Engineer: How does a nanobody grip a site where a hydrophobic patch and an exposed strand edge lie among charges of both signs? The target is large ribosomal subunit protein bL21.

Target sequence: MVYAIVRAGGRQEKVSVGDFVTLNRVPGGAGSTIELPALLLVDGDKVTSAAADLAKVTVTAEILQDLRGPKIVIQKFKNKTGYKKRQGHRQELTKVKITGIK

Starting nanobody: QVQLQQSGGGLVQAGGSLRLSCAASGRTDDLMITGWFRQAPGKEREFVGGINLRKGTTTYADSVRGRFTISRDDAKATVYLQMNSLKPEDTAVYYCATARYYYPSMEEKYFDIWGQGTQVTVSS

In silico complex, binder last:
Amino acid sequence: MVYAIVRAGGRQEKVSVGDFVTLNRVPGGAGSTIELPALLLVDGDKVTSAAADLAKVTVTAEILQDLRGPKIVIQKFKNKTGYKKRQGHRQELTKVKITGIK
Amino acid sequence: QVQLQQSGGGLVQAGGSLRLSCAASGRTDDLMITGWFRQAPGKEREFVGGINLRKGTTTYADSVRGRFTISRDDAKATVYLQMNSLKPEDTAVYYCATARYYYPSMEEKYFDIWGQGTQVTVSS
Repeated sequence: MVYAIVRAGGRQEKVSVGDFVTLNRVPGGAGSTIELPALLLVDGDKVTSAAADLAKVTVTAEILQDLRGPKIVIQKFKNKTGYKKRQGHRQELTKVKITGIK
Repeated sequence: QVQLQQSGGGLVQAGGSLRLSCAASGRTDDLMITGWFRQAPGKEREFVGGINLRKGTTTYADSVRGRFTISRDDAKATVYLQMNSLKPEDTAVYYCATARYYYPSMEEKYFDIWGQGTQVTVSS
């Protein structure tokens, strides 16, 4: 069984070939290929963790589609003026599929 | 988060050399590529060259191939652009940029972290 730990935005994700991962929005259309930074590789009993060895590891993903996260409402107040502002916000995301770990 | 600090620009006569530096600070272990871009007055910003930070492979625009060399010092998290045989046409603000994912093309839209820019002026 082969899996890698990759950095996907601000978090680490455990991935194997065929897994789906959601990233903060990246440029590139559906079908485009990107590589993710590997932080650890596990191949059965073999663990690769040294930076020099990980530099040779390639984790390939295919962009599937752009997504939007759930809406978050942000309110701001100023005490002196009675100022009130409400902002709607949705996180821009991209869904990818892991296509290779080698 | 990552910040890029540039240094090394200036004024030089045609035929001369300069070395630009691009030092990364913060979390740098997930950086995949560093690219160099330049923007001459009144022109669009253009790709100069780039380095894959994992594999060490380099790519250059045709206009600088054979004259510019990209290298790095991993201990300092720093990428260099050595510019030799400079021409007045090389006069521009030079930017380094980096990305946390690798893309097959070197378009500026793929780079999300940018240095502040450094002026290079080549006099005739």

Analyst: It has to match shape and polarity together. Binder Y101 and Y103 in CDR3 cover nonpolar surface, Y102 pairs with the backbone of target E35, and D30 in CDR1 forms a salt bridge with target R7. Numbering is sequential along each chain, with no antibody scheme. The structures are computed, and every effect on binding is a model's judgment of the interface rather than a measurement.

Engineer: What do R100→V and K109→T in CDR3 do?

Analyst: The mutant is predicted to bind far worse than the start. R100 only grazes target P37, and K109 target P27, yet the mutant cannot be placed reliably. Such light contacts don't explain the loss.

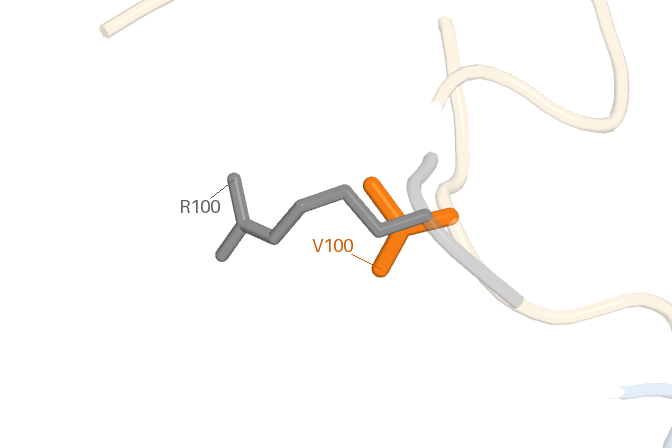
R100→V, with the old side chain gray and the new one orange; target residues, blue in close-ups, are too distant to appear. Throughout, dashed lines are the polar contacts of just the one model drawn; only those that persist from model to model count as bonds in the text.

Engineer: And Y102→R with K109→E?

Analyst: This is a far better predicted binder and becomes the current lead. R102 keeps the backbone hydrogen bond to target E35 and adds a salt bridge to its carboxylate, while E109 rests more fully against target P27. Charge pairing plausibly helps, though neither change is isolated.

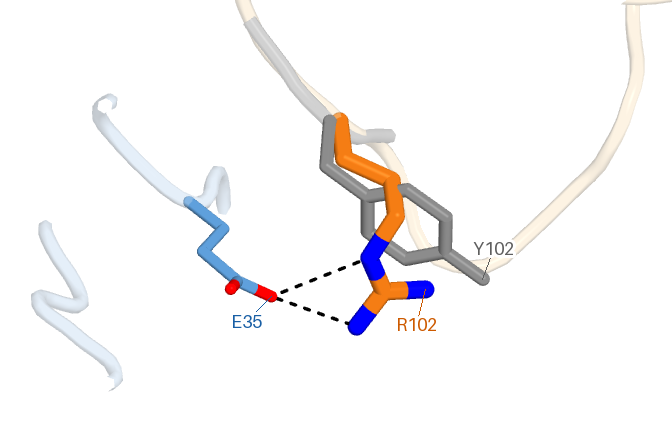
Y102→R beside target E35.

Engineer: From that lead, what about D30→W and R102→Y?

Analyst: The calculation strongly disfavors them. They remove the salt bridges to target R7 and E35, and no dependable binding arrangement emerges. Either loss, or tryptophan's bulk, could be responsible.

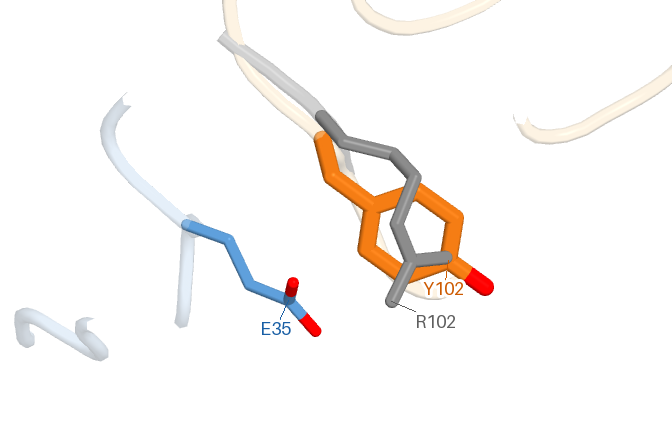
R102→Y beside target E35.

Engineer: How about D30→N with Y103→R?

Analyst: It is predicted to bind far worse. In the lead, Y103 lies against target P27 and I34 and hydrogen-bonds to that proline's backbone. Arginine brings charge to this nonpolar patch, while asparagine removes the charge facing target R7. The mutant's placement is uncertain, so both remain suspects.

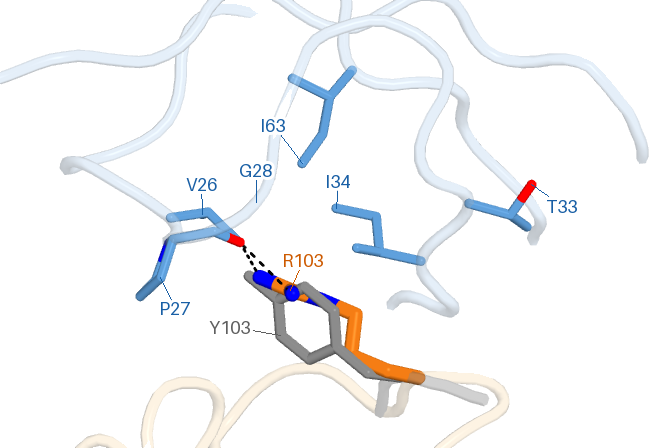
Y103→R near target V26, P27 and I34.

Engineer: Suppose R27→Y in CDR1 accompanies R102→Y.

Analyst: That makes a much poorer predicted binder. Y27 replaces a like-charge encounter with target R7 by a hydrogen bond, and binder K55 picks up a salt bridge to target E35. However, position 102 loses its own bridge, and Y103 its bond to target P27. The gains apparently don't compensate.

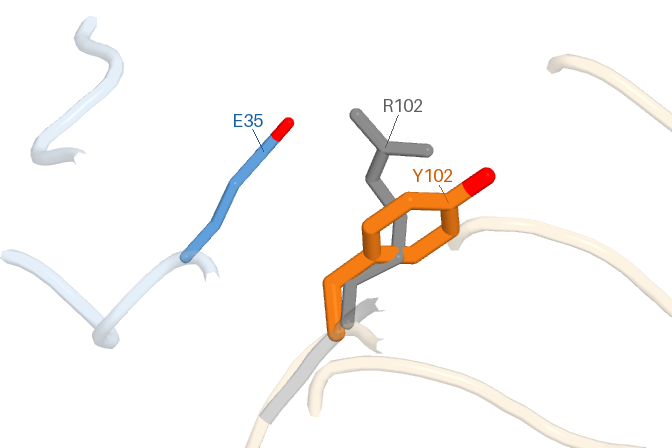
R102→Y with target E35.

Engineer: What happens with Y103→W and E109→D?

Analyst: The mutant is predicted to bind worse. Tryptophan retains tyrosine's contacts and also reaches target V26, while the shorter D109 only skims target P27. Extra aromatic surface is no guarantee of improvement, although the cost could lie with either change.

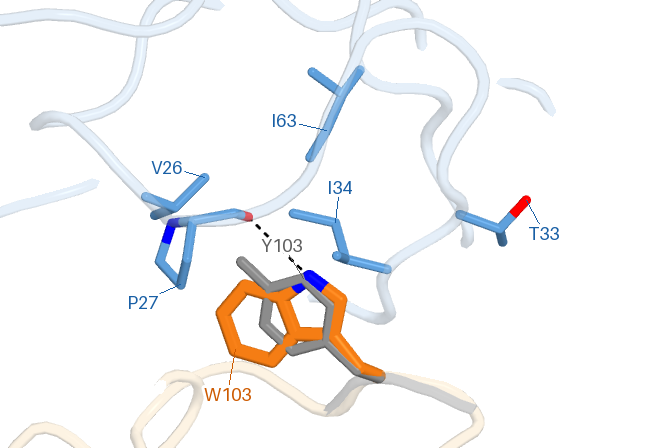
Y103→W near target V26, P27 and I34.

Engineer: And Y103→E with Y110→R, also in CDR3?

Analyst: The pair is heavily disfavored by the calculation. Both tyrosines lean on target P27 in the lead, and the mutant has no trustworthy docking. Aromatic faces suit a proline ring, so charged replacements probably fit poorly.

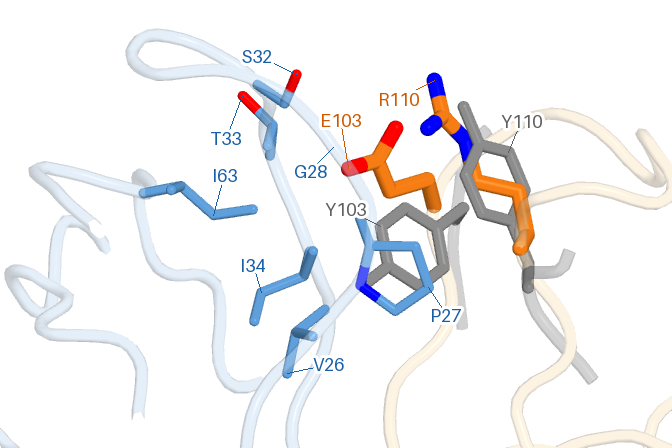
Y103→E and Y110→R around target P27, G28 and I34.

Engineer: What about R54→L in CDR2 with Y101→K?

Analyst: It is a far poorer predicted binder, with no settled geometry. In the lead, Y101 nestles among target L23, V26, L36 and P37 and hydrogen-bonds to the backbone of target G9. R54 touches target P37 and A55 and bonds to the backbone of target A38. Lysine seems ill suited to the tyrosine's hydrophobic surroundings, but its effect isn't isolated.

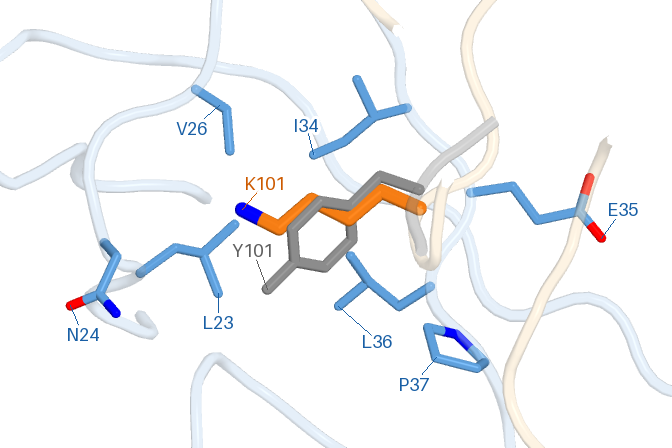
Y101→K laid onto the earlier design's pose, near target L23, V26, L36 and P37.

Engineer: How do I33→V in CDR1 and E107→R in CDR3 fare?

Analyst: The mutant is predicted to bind better, and both changes carry forward into the current lead. Neither position has a consistent target contact before or after, so the contacts don't explain the gain.

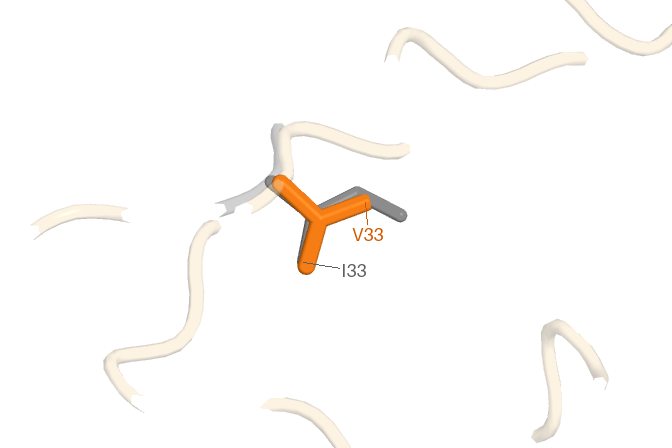
I33→V, with no target residue near enough to draw.

Engineer: What of Y101→F with Y110→I?

Analyst: The calculation strongly disfavors it and finds no reliable placement. Phenylalanine lacks the hydroxyl available to bond with target G9, and isoleucine removes the ring beside target P27. Hydrophobicity alone seems insufficient at one or both positions.

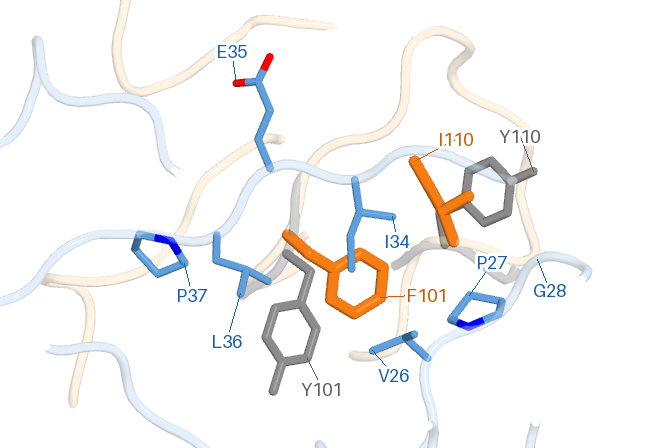
Y101→F and Y110→I near target V26, P27, L36 and P37.

Engineer: And K55→R in CDR2 with Y103→R?

Analyst: That is predicted to bind much worse. R55 keeps a hydrogen bond to target T58 and adds one to the backbone of target K56. R103 still touches target I34 and bonds to the backbone of target P27, but neither it nor binder Y110 now lies against the proline. Uncovering that ring may be the cost.

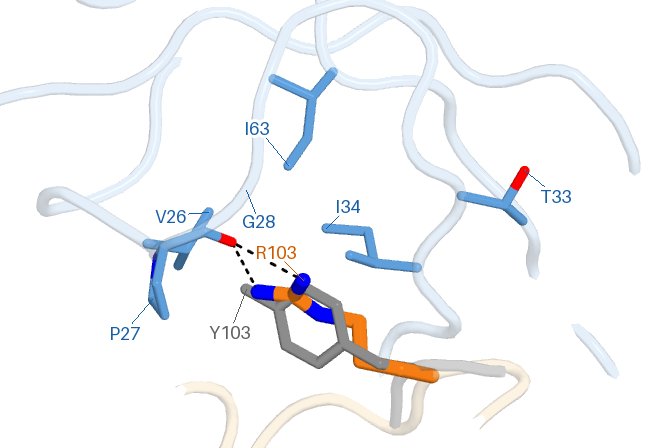
Y103→R beside target P27, T33 and I34.

Engineer: What if R54→L comes with R102→Q?

Analyst: It is predicted to bind about equally well, so the lead stays. L54 retains only target P37, and Q102 keeps the backbone pairing with target E35 without the salt bridge. Binder R27 leaves target R7, and D30 leaves target P37. Binder K55 gains hydrogen bonds to the backbone of target A55 and V57, which may compensate. Neither replaced arginine appears indispensable.

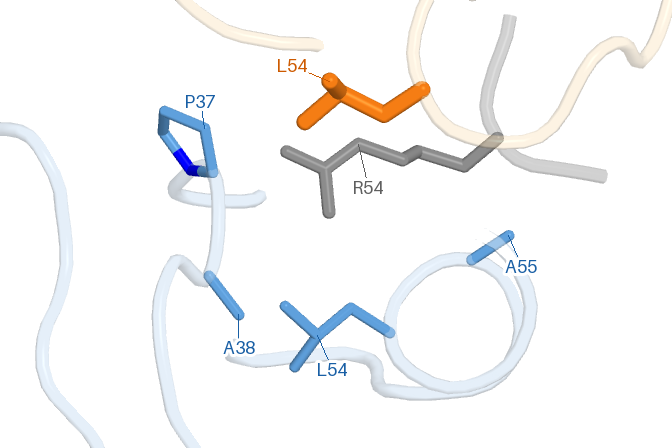
R54→L near target P37, A38 and A55.

Engineer: How does D30→T with Y103→W compare?

Analyst: It is a poorer predicted binder. T30 still touches target R7 and P37 but cannot form the salt bridge. W103 reaches target V26 yet loses the hydrogen bond to target P27, while binder E109 settles against that proline. The added packing seems not to repay the lost polar contacts.

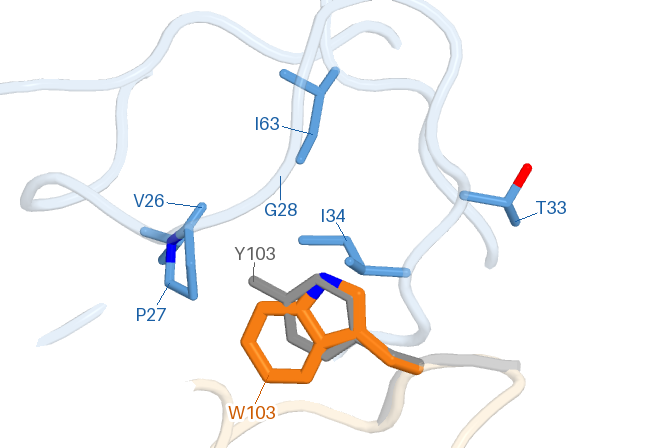
Y103→W beside target V26, P27 and I34.

Engineer: And R102→G with Y103→F?

Analyst: This mutant is predicted to bind far worse. Glycine keeps only the backbone bond to target E35 and may loosen the loop. Phenylalanine still covers target P27 and I34, but the hydrogen bond to the proline's backbone goes. Either change could matter.

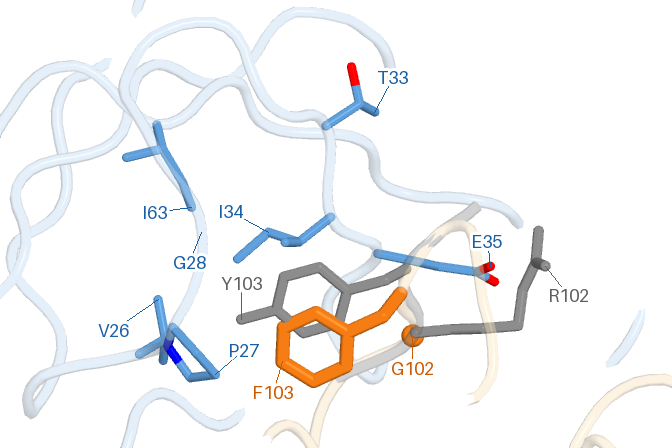
Y103→F and R102→G near target P27, I34 and E35.

Engineer: What comes of Y101→H and Y103→M?

Analyst: They are strongly disfavored by the calculation. H101 touches only target V26 and M103 only target I34, and both lose their hydrogen bonds. Binder D30 also loses packing against target R7, and R54 its bond to target A38, suggesting that the tyrosines help seat the other loops.

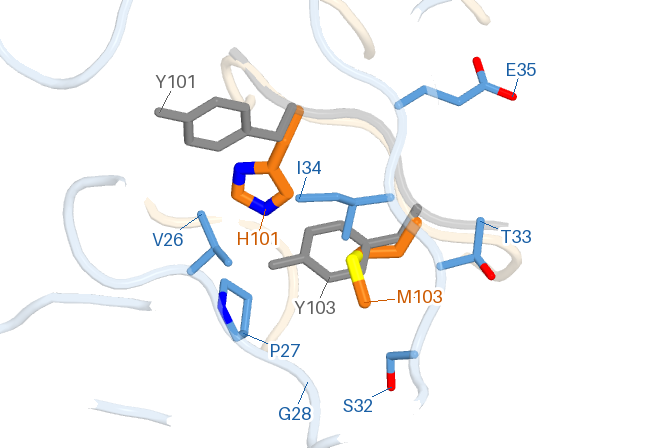
Y101→H and Y103→M near target V26, P27 and I34.

Engineer: What about N52→R in CDR2 with R100→L?

Analyst: The calculation favors this mutant, which becomes the current lead. N52 has no persistent target contact, whereas R52 forms a salt bridge with target E35. Binder R102 keeps its own bridge there with less packing, and binder M32 loses contact with target L36. Position 100 goes from brushing target E35 and P37 to brushing only the proline. The new bridge is a plausible cause, though leucine may contribute.

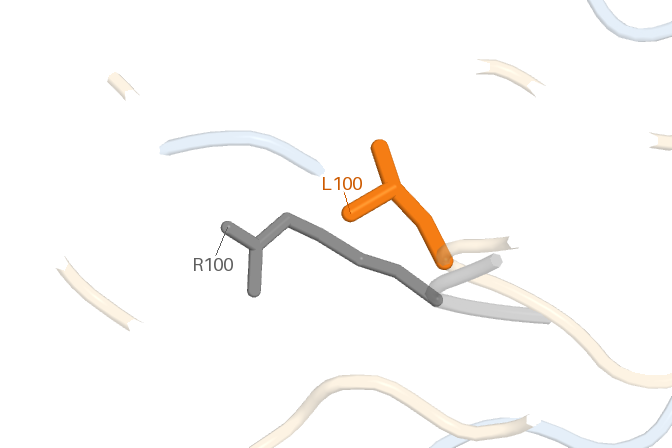
R100→L, with no target residue within drawing range.

Engineer: How about Y101→G and E109→R?

Analyst: The result is a far poorer predicted binder that cannot be positioned with confidence. Glycine deletes the ring lodged in the target's hydrophobic patch and its bond to target G9. E109 only grazes target P27, so the tyrosine is the likelier cause.

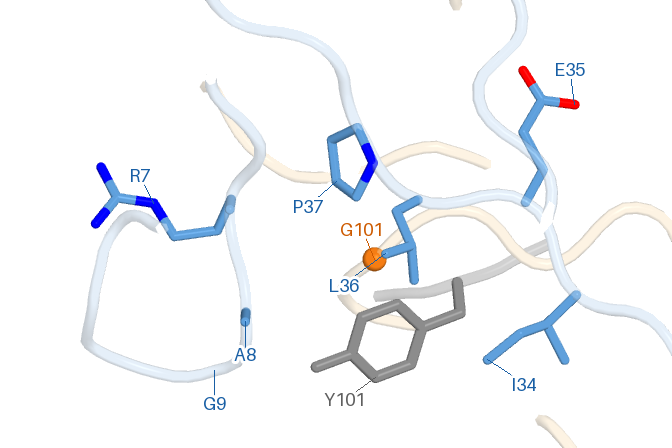
Y101→G laid onto the earlier design's pose, near target G9, I34, L36 and P37.

Engineer: And D30→K with R54→F?

Analyst: It is predicted to bind far worse. K30 leaves target R7, as like charges might, for target P37, L39 and the backbone of A38. F54 keeps only target A55, and binder Y101 loses target I34. R102 regains packing with target E35, apparently without making up the difference.

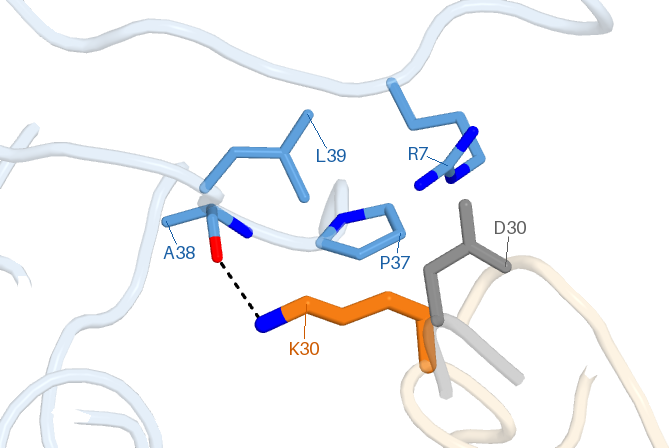
D30→K near target R7, P37, A38 and L39.

Engineer: What do D30→L and L100→F do?

Analyst: The mutant is predicted to bind worse. L30 touches target R7 without a salt bridge, and F100, like leucine, merely brushes target P37. Binder M32 regains target L36, but Y101 loses target I34 and Y103 its bond to target P27. Lost charge pairing or a shifted CDR3 could account for it.

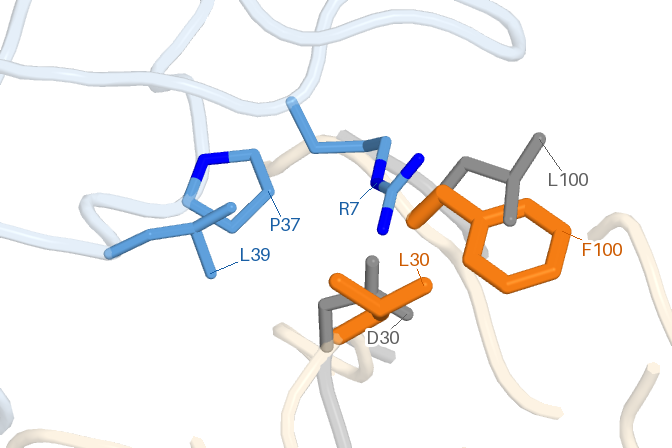
D30→L and L100→F near target R7, P37 and L39.

Engineer: Which design comes out best overall?

Analyst: The one carrying I33→V, N52→R, R100→L, Y102→R, E107→R and K109→E. It is predicted to bind far better than the start, with a confidently modelled interface.

Final sequence: QVQLQQSGGGLVQAGGSLRLSCAASGRTDDLMVTGWFRQAPGKEREFVGGIRLRKGTTTYADSVRGRFTISRDDAKATVYLQMNSLKPEDTAVYYCATALYRYPSMREEYFDIWGQGTQVTVSS

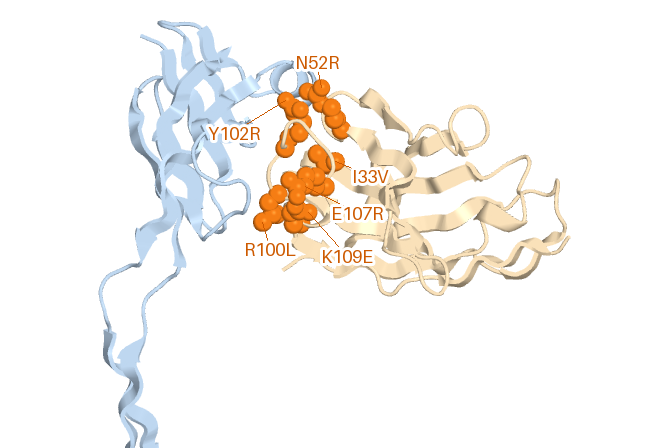
The whole final complex, with the target pale blue, the binder pale orange and side chains that differ from the start as orange spheres.

Engineer: So what does this target want from a binder?

Analyst: The predictions favor tyrosines at binder positions 101 and 103, whose rings cover the hydrophobic patch while they hydrogen-bond to the backbone of target G9 and P27. Binder Y110 adds cover over that proline. Around this core, they favor complementary charges: aspartate at 30 facing target R7, and arginines at 52 and 102 facing target E35. Position 102 also pairs with the target's strand, and glutamine there is tolerated alongside leucine at 54.

Because the changes come in pairs, these preferences are inferences. The predictions argue against charging or shrinking the tyrosines, removing the hydroxyl at 101 or 103, enlarging 103 to tryptophan, putting tyrosine or glycine at 102, and giving up the negative charge at 30.